The starting design is a helical minibinder of 83 residues, modelled against an ASP external chaperone domain-containing protein from Pseudoalteromonas. All structures and binding outcomes here are computer predictions, not measurements.

Target sequence: MKSKLIPLLAMVGSLYAVQASAQTVHEATPVTSDSGVTVNVNGKDYVLVAAKSDKELVTGAALVDIKTDETIVLTGELVVELESLIDAQEFAQANQLNLIYVRGNRAIFQADANVALHTFKAQVARLNGVVNTQIGFNLEGLEAE

Starting binder sequence: SEEELIAEKFQLSPESEAYIERIEKARREGDRKKVRKIIGGLSEEQFNMMVNDFRRANPGISKEEARKFAMRMINLAAIGENQ

Structure prediction before any mutation:
Amino acid sequence: MKSKLIPLLAMVGSLYAVQASAQTVHEATPVTSDSGVTVNVNGKDYVLVAAKSDKELVTGAALVDIKTDETIVLTGELVVELESLIDAQEFAQANQLNLIYVRGNRAIFQADANVALHTFKAQVARLNGVVNTQIGFNLEGLEAE
Amino acid sequence: SEEELIAEKFQLSPESEAYIERIEKARREGDRKKVRKIIGGLSEEQFNMMVNDFRRANPGISKEEARKFAMRMINLAAIGENQ
């Protein structure tokens, strides 16, 4: 019986709390014109809404794409590509990282609470065996273009 | 090792594997529009299949935690340097 797919399946219930932060972004039109910090995340520029410094680039932070006005919300995770010979679990233990998931040579590590994610990314990116590092964000709700 | 255990516990059904591979291919090609189209078109059936794949591999995991892991797997496949 597949007569009715729930349109919200792709948006897991836990993501609605994160979407509330995104709703704040599209409601803050006058404030966002003069408040916020421009940050570069994964090679793209965003506005960290209502922030006074990039130290507020933490888990749950809402960012607005400068060019499209799309909102992303940071998950507090790093997506890290490791050299193929590196065991992600041994890498995590050696570097005191919280390994969440591994597939192939890519892994997710969780940041400690309230850690500035660009700082965490920079710390991980310089470790032996790291090919690249990207800051994780919620992809649900992004529109196809 | 724990990596081997995690990988074995998260054996995906062929349909779930194919879905993730489509995202990974689009990401590696730098085709952000295609990545977003594949994710935006995720059916309830495919998502539930991925959730059940994790629950089968981890019988003690709650449905809510399994849903979080399914989204993490999608994010791992999709997030790349040209975002």

Helix 4 of the binder lies across the target's strands. Its L76 packs against target V79, Y101, R103, R106, A107 and I108, and its R72 forms a salt bridge with target E77. Just beyond that helix, binder I79 reaches target V79, Q134 and G136. Helix 1 pairs E17 and E24 with target R103, while helix 2 sets R36 against target E70 and I39 against target L139. Each step edits the binder and is compared with the parent sequence, the best design up to that point.

The first step combines I20L and E65N, and the result is expected to be a stronger binder. In helix 1, leucine packs against target R103 as isoleucine did, while position 65 in helix 4 has no lasting target contact in either form. The pose shifts, but the contacts do not explain the gain. Both edits enter the parent sequence.

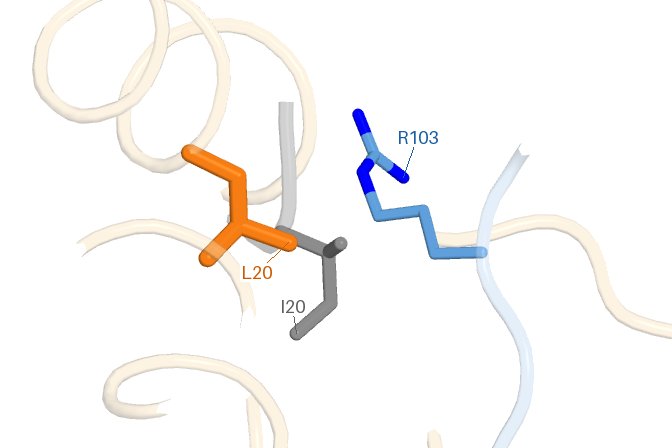
I20L beside target R103, with the old side chain in gray, the new one in orange and target residues in blue. Each close-up shows one of several predicted models, with close polar atoms joined by dashes; a bond that most other predictions lack is treated as absent in the text.

R36K with N82S is predicted to be severely damaging. In helix 2, lysine keeps the positive charge but loses arginine's salt bridge to target E70, perhaps because it is shorter and offers fewer hydrogen bonds. Near the C-terminus, serine gives up both the backbone hydrogen bond to target N42 and the packing on target K44. The binder shifts, and either loss could be responsible. The pair is dropped.

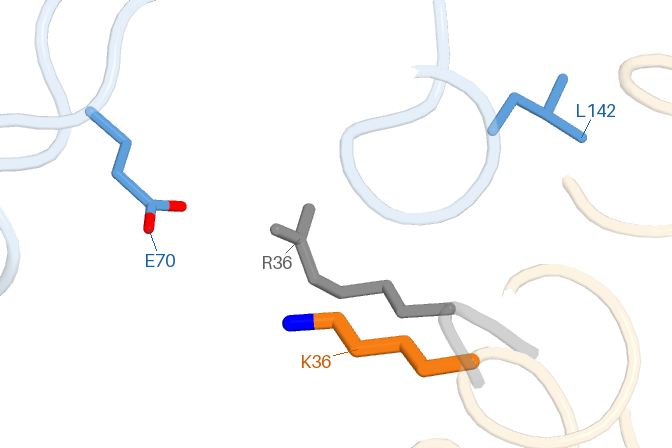
R36K with target E70 and L142.

The variant carrying L12N and F69L is expected to be a much weaker binder and is discarded. Binder L12, in a loop, only grazed target R103, whereas F69 in helix 4 packed against target Y101. Neither replacement holds a contact, and the binder adopts a different pose. Losing the contact between two aromatic rings is a plausible cause.

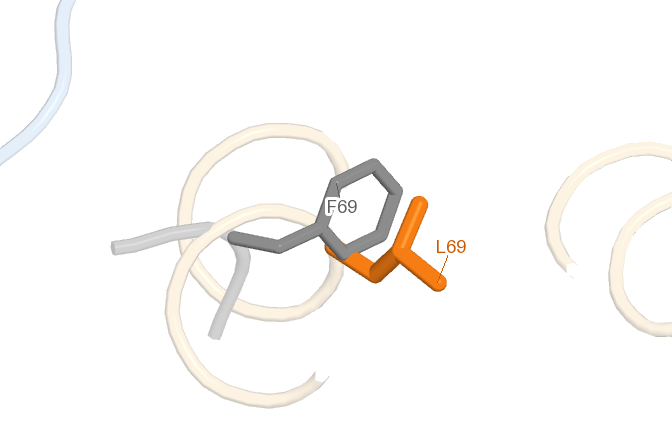
F69L, with the old binder laid onto the new pose and no target residue near enough to draw.

Pairing N58M with M71Q is predicted to be highly damaging, so the parent sequence stays. Neither loop position 58 nor helix 4 position 71 holds a steady target contact before or after. The effect appears indirect: the pose shifts, binder L76 loses target R103 and A107, and binder I79 loses target V79.

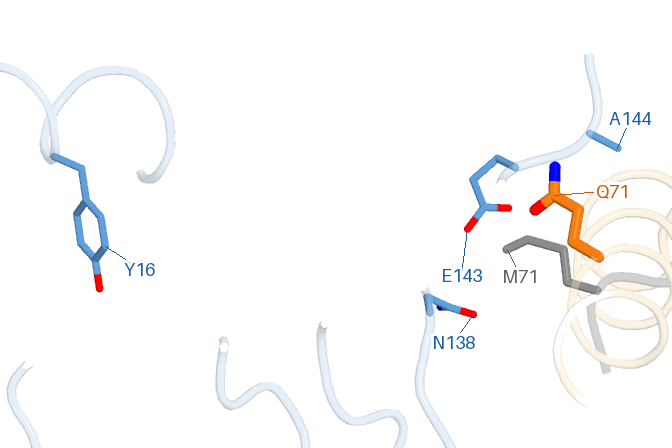
M71Q with target Y16, N138, E143 and A144.

I6T and N58S together give what is expected to be a far weaker binder, and neither is kept. In the shifted pose, the binder's N-terminal loop gains packing between T6 and target V102, and binder F54 picks up target Y101. Position 58 still makes no steady contact. The contacts leave this decline unexplained, although both replacements of N58 have now appeared in poor variants.

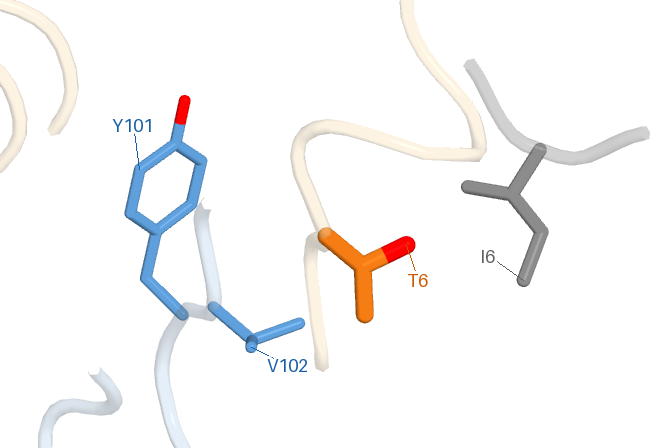
I6T with target Y101 and V102, the old binder laid onto the new pose.

The combination of L20Y and R72Q is predicted to be very damaging and is rejected. The variant cannot be placed on the target with confidence, so its contacts are unknown. In the parent sequence, L20 packs on target R103, while R72 packs on target I100 and pairs its charge with target E77. Neutral glutamine cannot form that salt bridge, and tyrosine adds bulk to helix 1. Either might unsettle the complex.

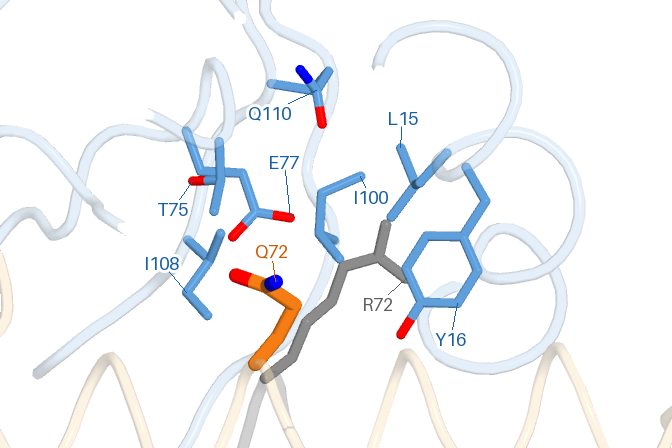
R72Q laid onto the earlier pose, with target residues including E77, I100 and I108.

With L20F and E81A, the design is expected to be a much weaker binder, and the edits are set aside. Phenylalanine still packs on target R103, while alanine loses the glutamate's light contact with target N42, G43 and Q134. As the pose shifts, binder R32 gains a salt bridge to target E70, but binder L76 loses target R103 and A107, and binder N82 loses its bond to target N42. Both aromatic replacements suggest that position 20 has limited room, though neither is tested alone.

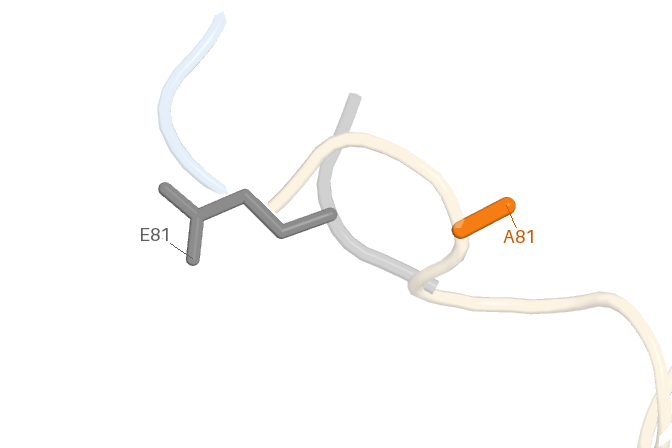
E81A, with the old binder laid onto the new pose and no target residue within drawing range.

K37S accompanied by F69L is predicted to be severely damaging and is not retained. No reliable pose emerges. Binder K37 in helix 2 had no steady target contact, whereas F69 rested on target Y101. Two different pairs containing F69L have now fared badly, which points toward a need for the aromatic ring without proving it.

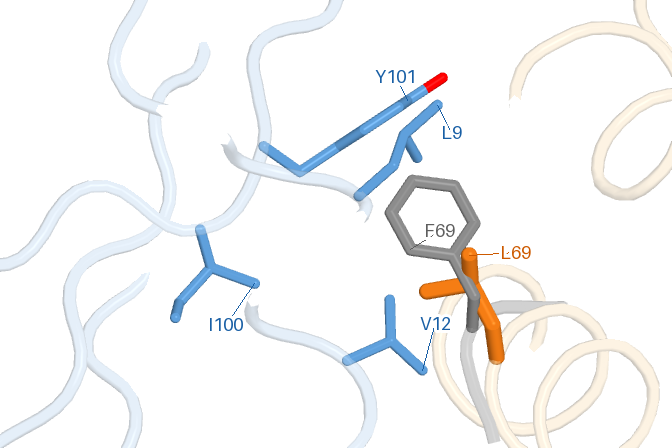
F69L with target L9, V12, I100 and Y101.

L5P together with M73A is predicted to be advantageous. Position 5, in the binder's N-terminal loop, stays clear of steady contact. In helix 4, alanine still packs on target Y101, so methionine's length is unnecessary for that contact. The pose shifts and binder F54 joins the packing on this tyrosine. A smaller residue at 73 may leave room for it, but the same contact arose with I6T and N58S, so it cannot be the whole explanation. Both edits are carried forward.

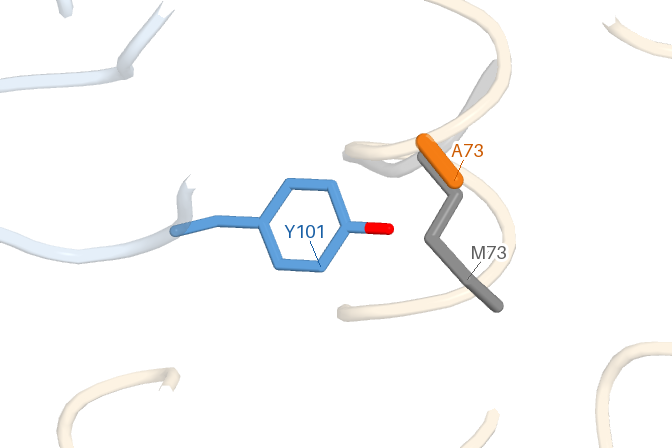
M73A beside target Y101.

Adding E44I and Q83L yields what is expected to be a stronger binder. In helix 3, isoleucine brushes target K4, where glutamate had no steady contact. At the C-terminus, glutamine's faint contacts with target N42, K44 and Y46 give way to leucine packing on target L139. This pairing of nonpolar side chains may account for the gain, even though binder F10 loses target Y101. The variant becomes the parent sequence.

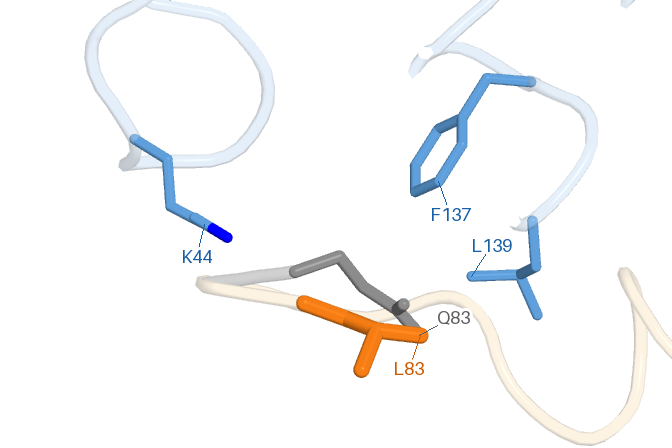
Q83L with target K44, F137 and L139.

I39V and E81D are predicted to be tolerated, with essentially no change. Valine preserves the packing of helix 2 on target L139, and aspartate turns a glancing contact with target Q134 into a hydrogen bond. Binder N82 also gains target G43. Each edit shortens a side chain while keeping its character, which may be why little changes. The parent sequence is retained.

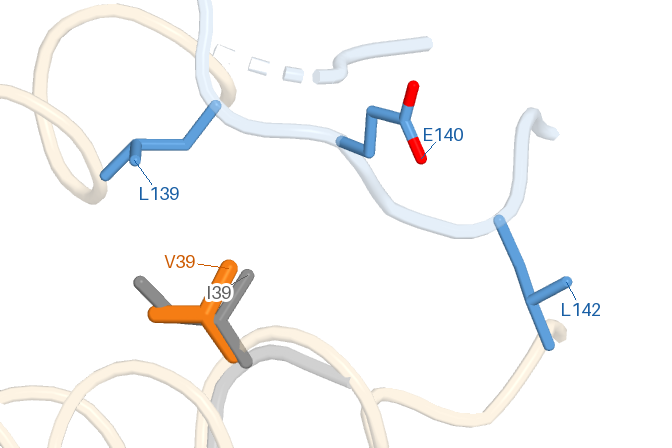
I39V with target L139, E140 and L142.

The step joining I74T and A78L is predicted to be highly damaging and is not adopted. Binder I74 packed on target L142, and A78 only skimmed target L139. Both replacements in helix 4 now pack on L139. The pose shifts, with new contacts elsewhere, but binder I39 loses target L139, binder F69 loses target I100 and binder R27 stops packing on target R106. The larger leucine may crowd out I39, and polar threonine may be a poor partner for L142.

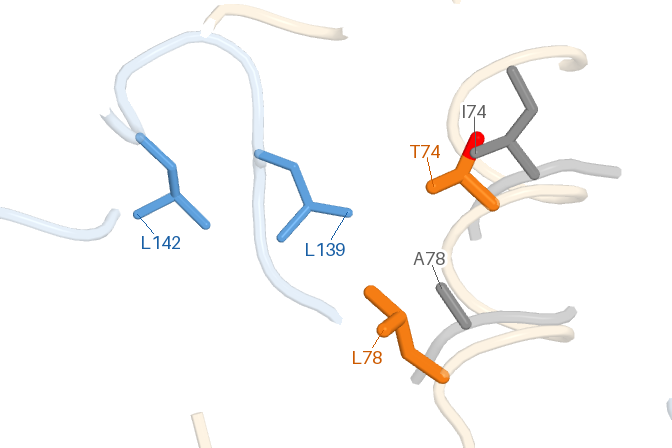
I74T and A78L with target L139 and L142.

A design bearing L76I and E81W is expected to be a far weaker binder and is abandoned. Isoleucine keeps target Y101, R103, R106 and I108, but loses V102, A107 and the backbone hydrogen bond to R106. Branching close to the backbone may fit this site poorly. Tryptophan, for all its size, only grazes target Q134. In the shifted pose, binder E24 switches its salt bridge from target R103 to R106, and binder I39 leaves target L139.

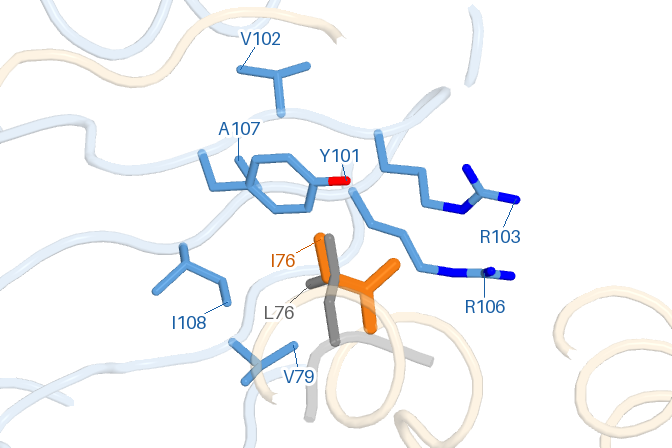
L76I among target V79, Y101, V102, R103, R106, A107 and I108.

F54L combined with L76A is predicted to be damaging, and the parent sequence stands. In helix 3, leucine fails to hold target Y101 as phenylalanine did. Alanine at 76 retains target Y101, I108 and the backbone bond to R106, but no longer packs on V102, R103, R106 or A107. It probably underfills the site, and the pose shifts. The decline is milder than with L76I, but the differing partner edits prevent a direct comparison.

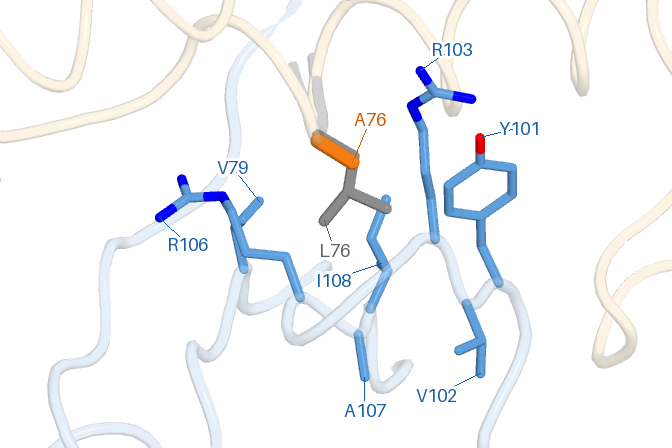
L76A with target V79, Y101, V102, R103, R106, A107 and I108.

Introducing E24K and R27Y into helix 1 is predicted to be severely damaging, and both are dropped. The complex has no dependable pose. Binder E24 formed a salt bridge with target R103, so lysine would replace attraction with repulsion. Binder R27 packed on target R106 despite their like charges. Tyrosine removes that repulsion, which leaves the charge reversal as the likelier cause.

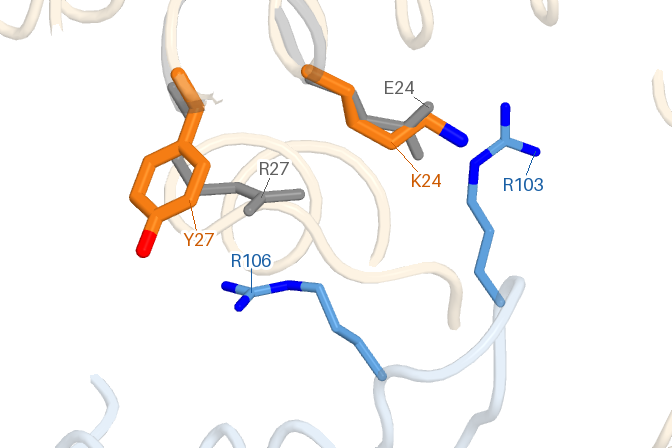
E24K and R27Y laid onto the earlier pose, with target R103 and R106.

E3L with L76Y is expected to make a much weaker binder and is not carried forward. In the N-terminal loop, leucine loses the glutamate's slight contact with target I100. Tyrosine keeps the backbone bond to target R106 and the packing on I108, but points toward another patch, hydrogen bonding to target T75 and E77 and packing on V79 and G136. It gives up target Y101, V102, R103 and A107, suggesting that the ring does not fit where leucine sat. Binder I39 and F69 also lose target L139 and I100, respectively.

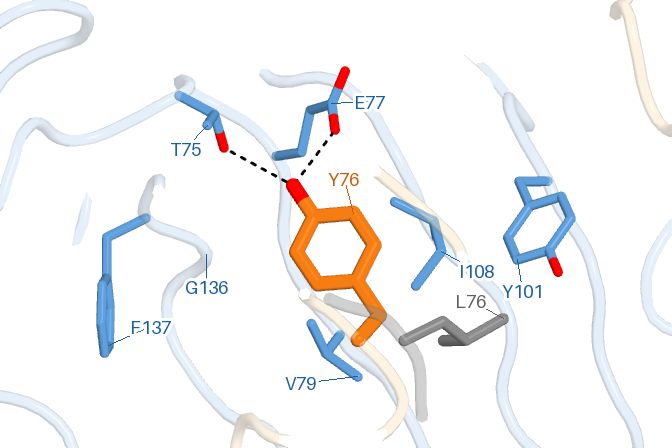
L76Y with target T75, E77, V79, Y101, I108, G136 and F137.

The best design overall carries L5P, I20L, E44I, E65N, M73A and Q83L. It has a confidently modelled interface and is expected to be a much stronger binder than the starting design.

Final binder sequence: SEEEPIAEKFQLSPESEAYLERIEKARREGDRKKVRKIIGGLSIEQFNMMVNDFRRANPGISKENARKFAMRAINLAAIGENL

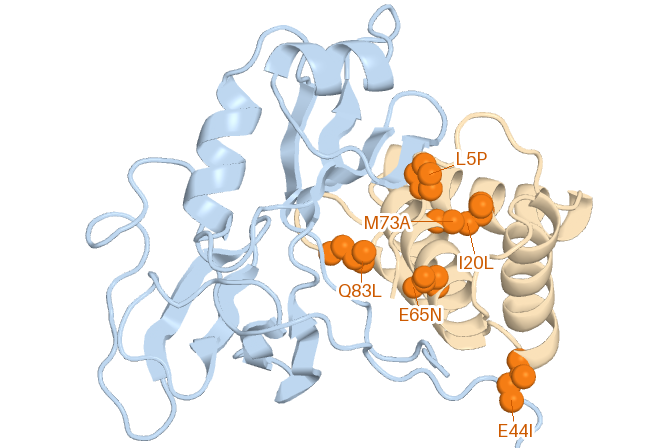
The whole final complex, with the target in pale blue, the binder in pale orange and side chains that differ from the start as orange spheres.

Because every step changes two residues, preferences at single positions remain inferences. The predictions favor an interface centered on binder L76, which fills the site between target Y101, R103, R106 and I108. Variants with alanine, isoleucine or tyrosine there all fare worse. Around target Y101, they favor aromatic F54 and F69, with a small residue at binder position 73. The target's L139 and L142 suit aliphatic partners, namely binder I39 or V39, I74 and L83, with position 78 kept small.

Complementary charges surround this core: binder E17 and E24 for target R103, binder R72 for target E77, and binder R36 for target E70. The predictions also favor keeping the backbone bond from binder N82 to target N42. They argue against an aromatic ring at binder position 20, a positive charge at 24 and loss of arginine at 36 or 72, and they call for care with N58 and M71, whose replacements accompany large predicted losses without breaking any steady contact of their own.